The binder covers a patch of a DUF6318 domain-containing protein from an unclassified Aeromicrobium, where the face of a helix adjoins loops and short stretches of strand. The surface mixes nonpolar side chains with charged and polar groups, and an 83-residue helical minibinder lies across it. All structures and binding effects described here are computed, and none has been measured.

Target sequence: MPPQASEDSPEGAAAFVKHYVDVFNYAAATGDVDELSRLSSPDCEGCQKYASKFRAIYSGGDRIAEKLWTLSDSDLLISRHMRVTAVINVNKGHGQTQPYKFNFDLPNEAPFVVEQLTLEETS

Starting binder sequence: MTIIERFEELLEKAEKNPDEAEEFAEEMDDYHMFLMFVLENSGVSDEAIERFTRLYEAYRGSGGRSSSREELLEEVKELKRAS

A model of the two together, with the target as the first chain:
């Protein structure tokens, strides 16, 4: 994990979310969910549903082999409750992407894990 | 079990267990996007993917009507053989 992503600051929280997106994409591309699971609270239902799906897909013999999430640095908003809101362009396949607004709830101070991951509809 | 094999299984279960068909369809909904990537990676044509999507949407829009289920199941079997 990049050193900045471990800093106890708003900048550290933003860096952590960017790193989490990279780890998510790694899990989607490979089926190796170990780091994604480590960076996710066991109580994060949103996190665990993705980890479980990637594990099931790859153990069943399928391969996604794609980058699913694209995050721009300009698409982050940090709230005082250490909620990072990110607009993520989700690869829908067939050359299509769609923006979604995700909320990443983090602890108030480092070390960071994603405590809740929730989706809001965007257009 | 691959996603396409699971879709086949869920559609067959829906025929035998009508009271649970919506639960099976919700499981299919959860994996639908990932199936699109798997089919693309397996070299399934854009036309076949579009046909599957149309039949899938018809099945879900019908509330699980048996004729739509049968058409979707036939397409799923063809995709299974092709992938």
């Amino acid at each position: 994990m990049p050193p900045q992503a471990s800093e106890d600051s708003p900048e550290g929280a933003a860096a952590f979310v960017k790193h989490y997106v990279d780890v998510f994409n790694y899990a989607a591309a490979t089926g190796d969910v170990d780091e994604l699971s480590r960076l996710s609270s066991p109580d994060c239902e949103g996190c665990q549903k993705y980890a479980s799906k990637f594990r099931a897909i790859y153990s069943g013999g399928d391969r996604i082999a794609e980058k699913l999430w694209t995050l721009s640095d300009s698409d982050l908003l940090i709230s005082r409750h250490m909620r990072v809101t990110a607009v993520i362009n989700v690869n829908k396949g067939h050359g299509q992407t769609q923006p979604y607004k995700f909320n990443f709830d983090l602890p108030n101070e480092a070390p960071f894990v994603v405590e809740q991951l929730t989706l809001e509809e965007t257009s | 079990m691959t996603i396409i094999e699971r879709f086949e299984e869920l559609l067959e279960k829906a025929e035998k267990n009508p009271d649970e068909a919506e639960e099976f369809a919700e499981e299919m909904d959860d994996y639908h996007m990932f199936l699109m990537f798997v089919l693309e990676n397996s070299g399934v044509s854009d036309e076949a993917i579009e046909r599957f999507t149309r039949l899938y949407e018809a099945y879900r829009g019908s509330g699980g009507r048996s004729s739509s289920r049968e058409e979707l199941l036939e397409e799923v079997k063809e995709l299974k053989r092709a992938s």

The binder's second helix supplies most of the starting interface, running from target K53 and I57, past I64 and L68, to the strand and loop at N91 to H94. The binder's N-terminus rests against target D62. Each variant is made from the current lead, initially this starting design, and compared with it.

## Variant 1: F37Y

Changing F to Y at position 37, in the binder's second helix, is expected to weaken binding. The phenylalanine packs against target I64, E66, L68, N91, K92 and G93. Tyrosine adds a hydrogen bond to the N91 backbone but loses E66, K92 and G93, suggesting that the longer ring system sits less snugly. The edit is dropped.

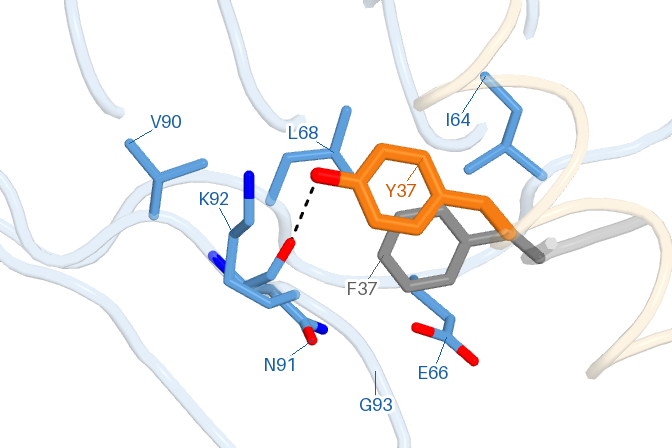
F37Y near target I64, L68, N91 and G93, with the old side chain gray, the new one orange and target residues blue. Here and below, any dashes link polar atoms that lie close in one sampled model; the description keeps to bonds found in a majority of the models.

## Variant 2: M33K and E40D

Together, M to K at position 33 and E to D at position 40, both in the second helix, are predicted to strongly disfavor binding. In the current lead, M33 packs against target K92 and E40 hydrogen-bonds to the backbone of target H94. The variant has no reliable pose, so repulsion between the lysines and the shorter reach of aspartate remain conjectures. Neither edit is kept.

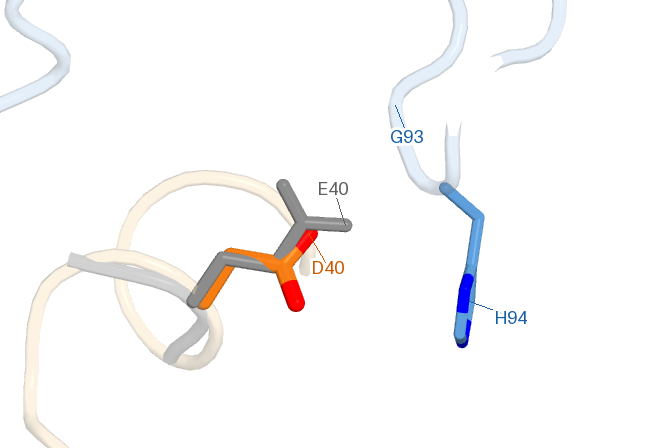
E40D beside target G93 and H94, with the variant laid onto the earlier design's pose.

## Variant 3: F37H

The variant with F to H at position 37 gains predicted affinity. Histidine keeps the phenylalanine's packing partners and adds hydrogen bonds to target E66 and the backbone of N91 and G93. A compact ring with polar nitrogens seems to suit a site lined by both nonpolar side chains and exposed backbone. Binder I49 also reaches target H94. This becomes the current lead.

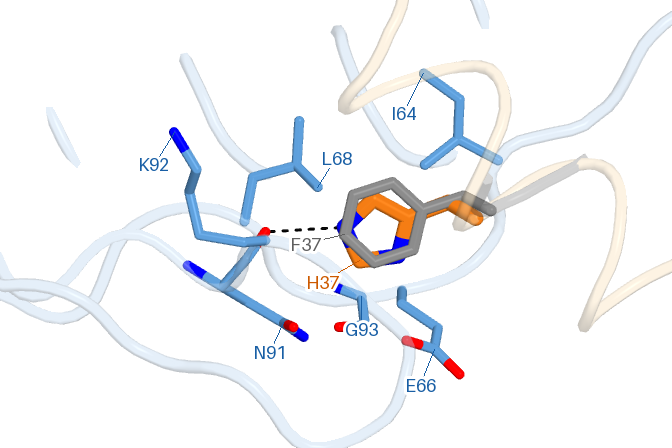
F37H among target I64, E66, L68, N91, K92 and G93.

## Variant 4: Y31W and H32Y

Changing Y to W at position 31 and H to Y at position 32 is expected to improve binding. Tryptophan packs on target K53 and I57 as tyrosine did, perhaps covering them better, while neither residue at 32 makes steady contact. Nearby, binder F34 trades target I64 for Y50. The contributions cannot be separated, and both edits enter the current lead.

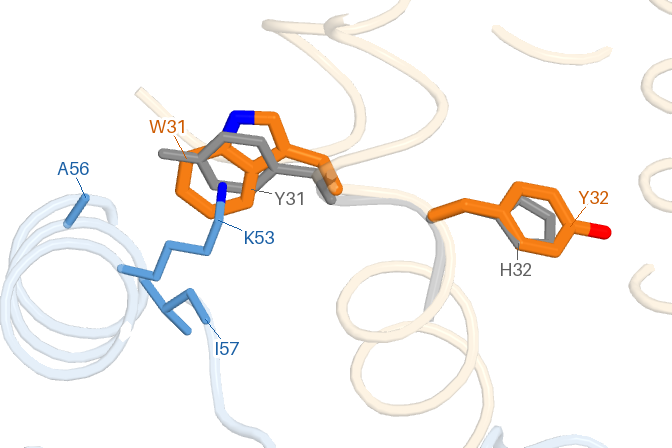
Y31W and H32Y, shown with target K53, A56 and I57.

## Variant 5: T2S and E40Q

The pairing of T to S at position 2 with E to Q at position 40 has a neutral influence on modelled binding. In the N-terminal loop, serine only grazes target G60 and D62, whereas threonine packs on D62. Glutamine retains the hydrogen bond to the target H94 backbone and exchanges packing on H94 for a bond to E66. Small gains and losses may cancel, and the current lead stands.

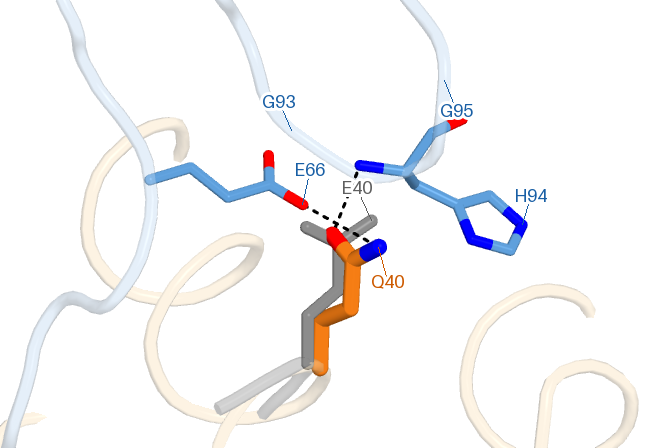
E40Q beside target E66, G93 and H94.

## Variant 6: H37D

With H to D at position 37, the binder loses much of its predicted affinity. Aspartate hydrogen-bonds to target N91 and the A65 backbone but gives up K92, G93 and the N91 backbone. Binder M33 also leaves target V90 and K92. A small, charged group probably fills this partly nonpolar site poorly, and a new salt bridge from binder D30 to target K49 does not compensate. Histidine stays.

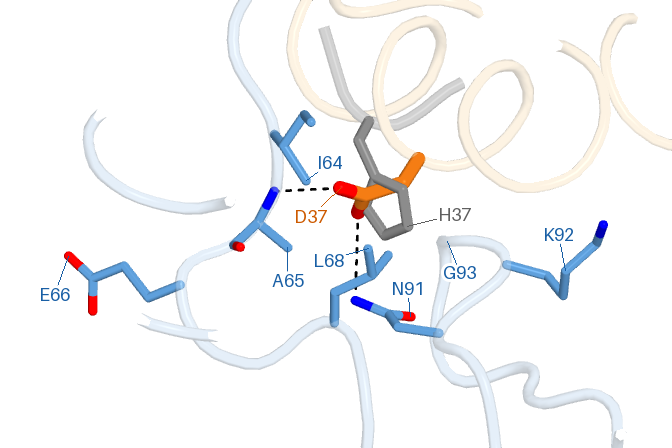
H37D among target I64, A65, L68 and N91.

## Variant 7: M1T and H37Y

Changing M to T at position 1 and H to Y at position 37 is expected to weaken binding sharply. Threonine packs on target D62, whereas methionine only brushes A56 and G60. Tyrosine keeps the bond to the target N91 backbone but loses both packing and hydrogen bonding at G93. The echo of variant 1 points toward tyrosine, although this pair does not isolate it. Both edits are dropped.

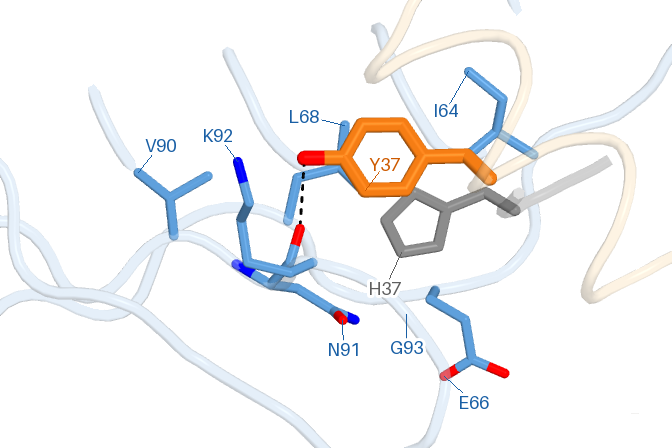
H37Y near target I64, L68, N91, K92 and G93.

## Variant 8: M1P and E40Q

Combining M to P at position 1 with E to Q at position 40 is predicted to have a neutral influence on binding. Proline, like methionine, only skims target A56 and G60. Glutamine again preserves the bond to the target H94 backbone, suggesting that position 40 needs no negative charge. The current lead is unchanged.

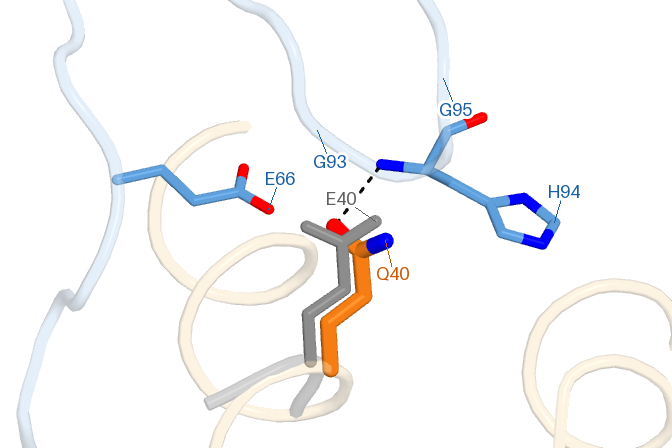
E40Q near target E66, H94 and G95.

## Variant 9: M1P and S67E

The variant with M to P at position 1 and S to E at position 67 keeps its predicted affinity. The first residue remains at the fringe of the interface, and position 67, in the fourth helix, has no lasting target contact in either form. Binder F34 loses target F54 without evident cost. Neither edit is adopted.

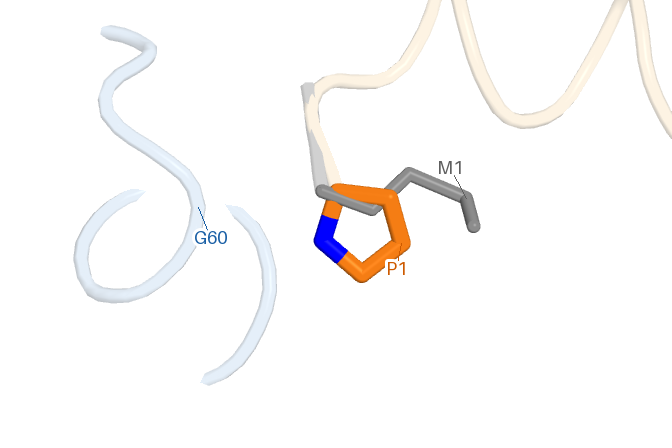
M1P near target G60.

## Variant 10: M33P and N41G

Changing M to P at position 33 and N to G at position 41 is expected to weaken binding. Proline loses methionine's packing on target V90 and K92. Glycine loses asparagine's bond to the target R63 backbone and scarcely reaches A65, while binder H37 lets go of target G93. Both new residues tend to destabilize helices, so either may disturb the second helix. The pair is discarded.

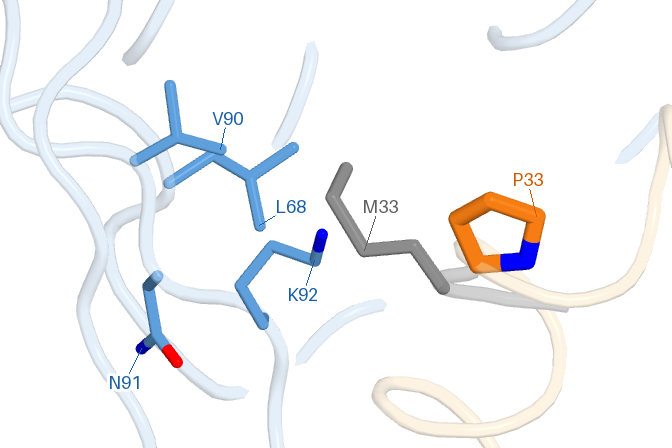
M33P opposite target L68, V90 and K92.

## Variant 11: E40K

At the binding face, E to K at position 40 has a neutral influence on computed binding. Lysine makes no steady contact, giving up the packing and backbone hydrogen bond at target H94, so these appear dispensable. That tolerance shifts suspicion in variant 2 toward M33K, without proving it responsible. The current lead keeps E40.

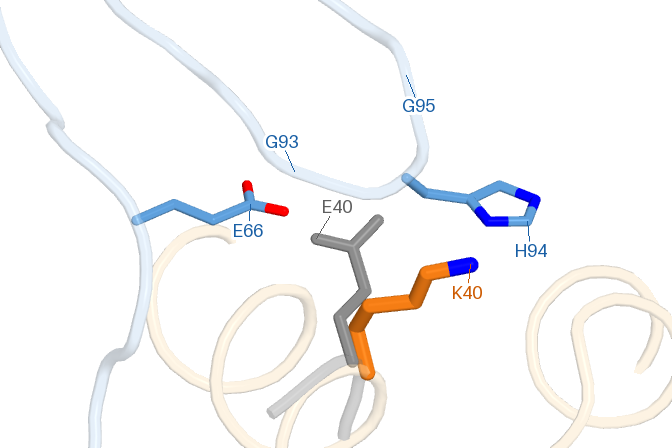
E40K near target E66, G93 and H94.

## Variant 12: D30Y and M33Y

The variant with D to Y at position 30 and M to Y at position 33 suffers a large loss of predicted affinity. Binder Y30 packs on target K49 and K53 and makes a backbone hydrogen bond to K53, which aspartate hardly touches. Binder Y33 keeps target K92 but loses V90. The contacts do not explain so large a drop, though rigid rings may fit less readily than flexible methionine. Both edits are dropped.

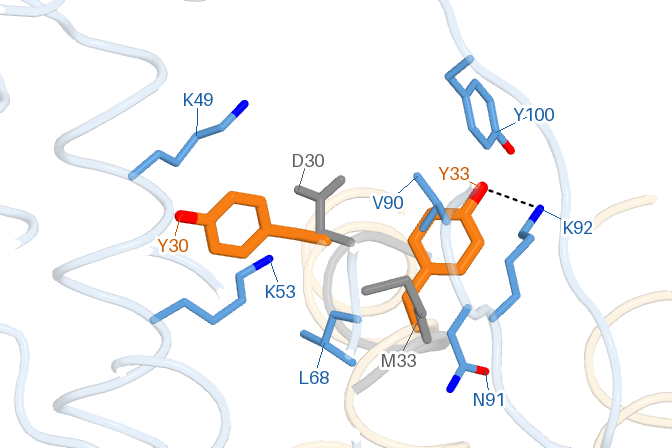
D30Y and M33Y, shown with target K49, K53, V90 and K92.

## Variant 13: V38W

Changing V to W at position 38, in the second helix, is expected to weaken binding. Tryptophan keeps valine's packing on target D62 and adds a hydrogen bond to it. However, binder M33 loses target V90, F34 loses Y50, and N41 loses the R63 backbone. The bulky ring may shift the helix, outweighing new contacts with target K53 and D62. Valine stays.

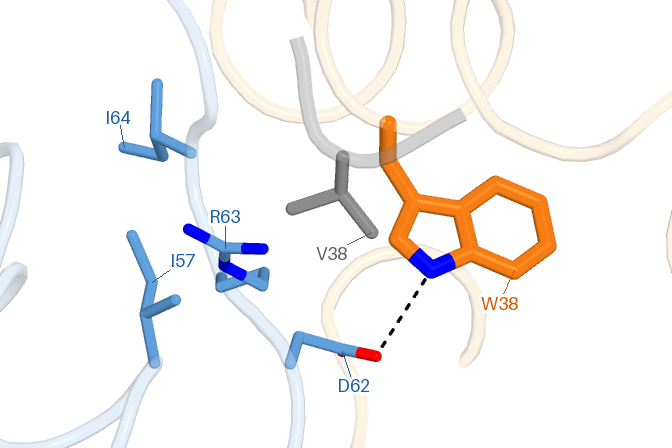
V38W beside target I57, D62, R63 and I64.

## Variant 14: R6Q

In the first helix, R to Q at position 6 is predicted to have a neutral influence on binding. Arginine makes only glancing contact with target A56, and glutamine makes none that persists. The charge apparently contributes little at this edge, and the current lead stands.

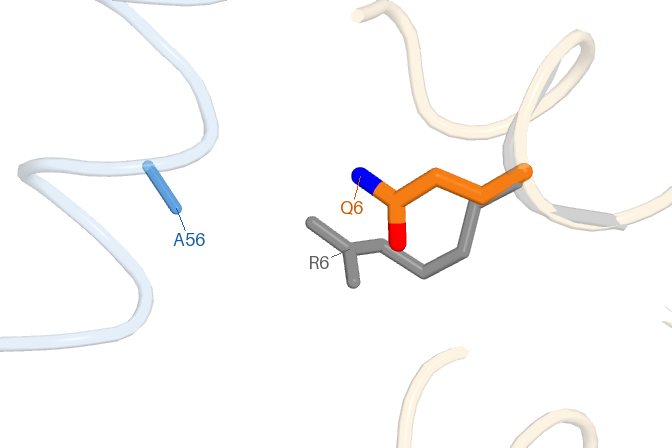
R6Q near target A56.

## Variant 15: I3V and T53M

The variant with I to V at position 3 and T to M at position 53 gains predicted affinity. In the first helix, valine loses packing on target I57 but keeps the backbone hydrogen bond to D62. In the third, methionine packs on target H94, with which threonine has no steady contact. Binder E50 also hydrogen-bonds to H94, and M33 reaches target L68. Fuller enclosure of H94 is a plausible explanation, but neither edit is tested alone. Both join the current lead.

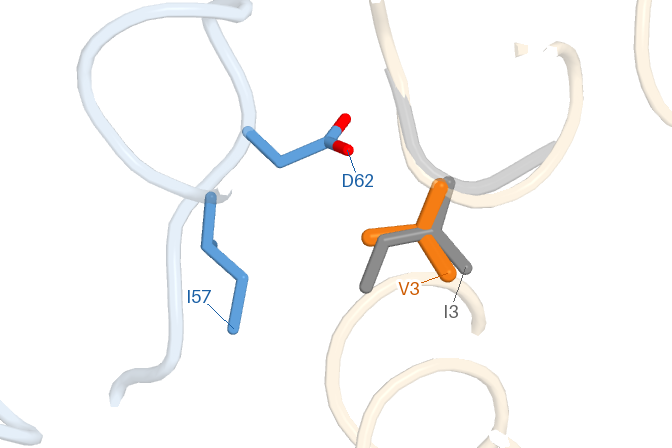
I3V beside target I57 and D62.

## Variant 16: E27D

Changing E to D at position 27, in the second helix, is expected to weaken binding. Aspartate forms a salt bridge with target K53, where glutamate has no steady contact. Binder V3 gains packing on target I57 and D62, but T2 loses D62, M33 loses V90 and F34 loses Y50. An exposed ion pair may be a poor exchange for that packing. The edit is dropped.

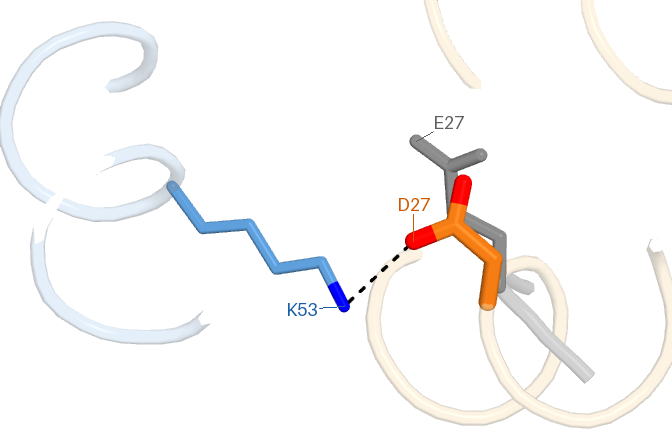
E27D beside target K53, with the old binder laid onto the new pose.

## Variant 17: K77E

In the fourth helix, K to E at position 77 has a neutral influence on modelled binding. Neither side chain engages the target, which probably explains why reversing the charge matters so little. Binder N41 regains its bond to the target R63 backbone without clear benefit. The edit is not retained.

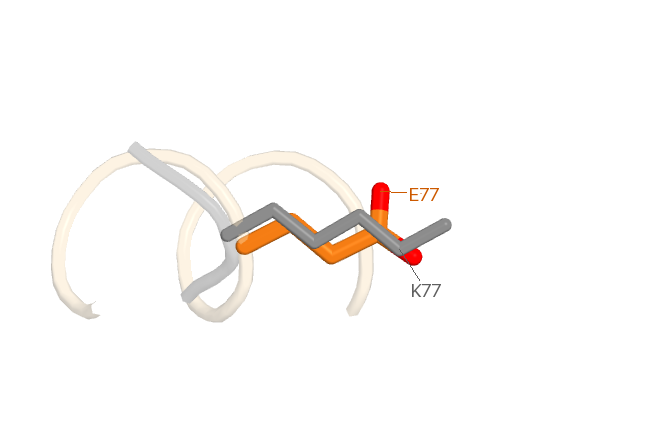
K77E, with no target residue close enough to be drawn.

## Variant 18: M1S and E27D

The variant with M to S at position 1 and E to D at position 27 loses predicted affinity. Serine replaces methionine's faint contacts with a hydrogen bond to target D62, and aspartate again pairs with target K53. Binder F34 once more loses target Y50, and M36 loses G93. The resemblance to variant 16 suggests a cost from E27D that serine does not offset. Neither edit is kept.

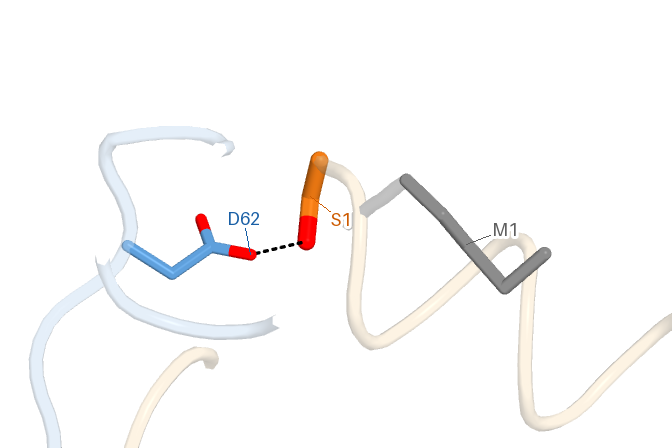
M1S beside target D62, with the old binder laid onto the new pose.

## The resulting design

The best design is variant 15, which carries I3V, Y31W, H32Y, F37H and T53M. Its interface is modelled with confidence, and it is predicted to bind far better than the starting design.

Final binder sequence: MTVIERFEELLEKAEKNPDEAEEFAEEMDDWYMFLMHVLENSGVSDEAIERFMRLYEAYRGSGGRSSSREELLEEVKELKRAS

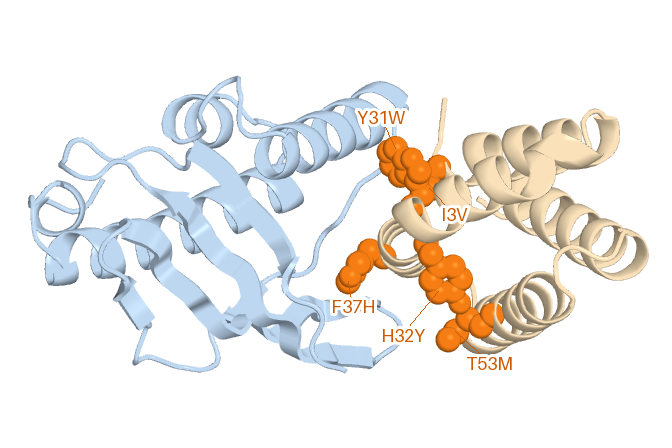
The whole final complex, with the target pale blue, the binder pale orange and side chains that differ from the start shown as orange spheres.

The predictions favor an interface carried by the binder's second helix. The clearest preference is for histidine at position 37, a compact ring that packs against target I64 and L68 while hydrogen-bonding to the backbone of N91 and G93. The favored design surrounds it with nonpolar packing: aromatic W31 and F34 on the target helix at Y50, K53 and I57, flexible M33 against target L68, V90 and K92, and small V38 beside target D62. At the ends, the backbone of binder V3 bonds to target D62, while binder D46, I49, E50 and M53 gather around target H94. Binder positions 1, 6, 40, 67 and 77 tolerate at least some changes.

The predictions disfavor tyrosine or aspartate at binder position 37, tryptophan at 38 and aspartate at 27. Every replacement of M33 also fares worse, though always alongside another edit. Above all, they argue against adding a salt bridge or hydrogen bond at the expense of the packing along the second helix.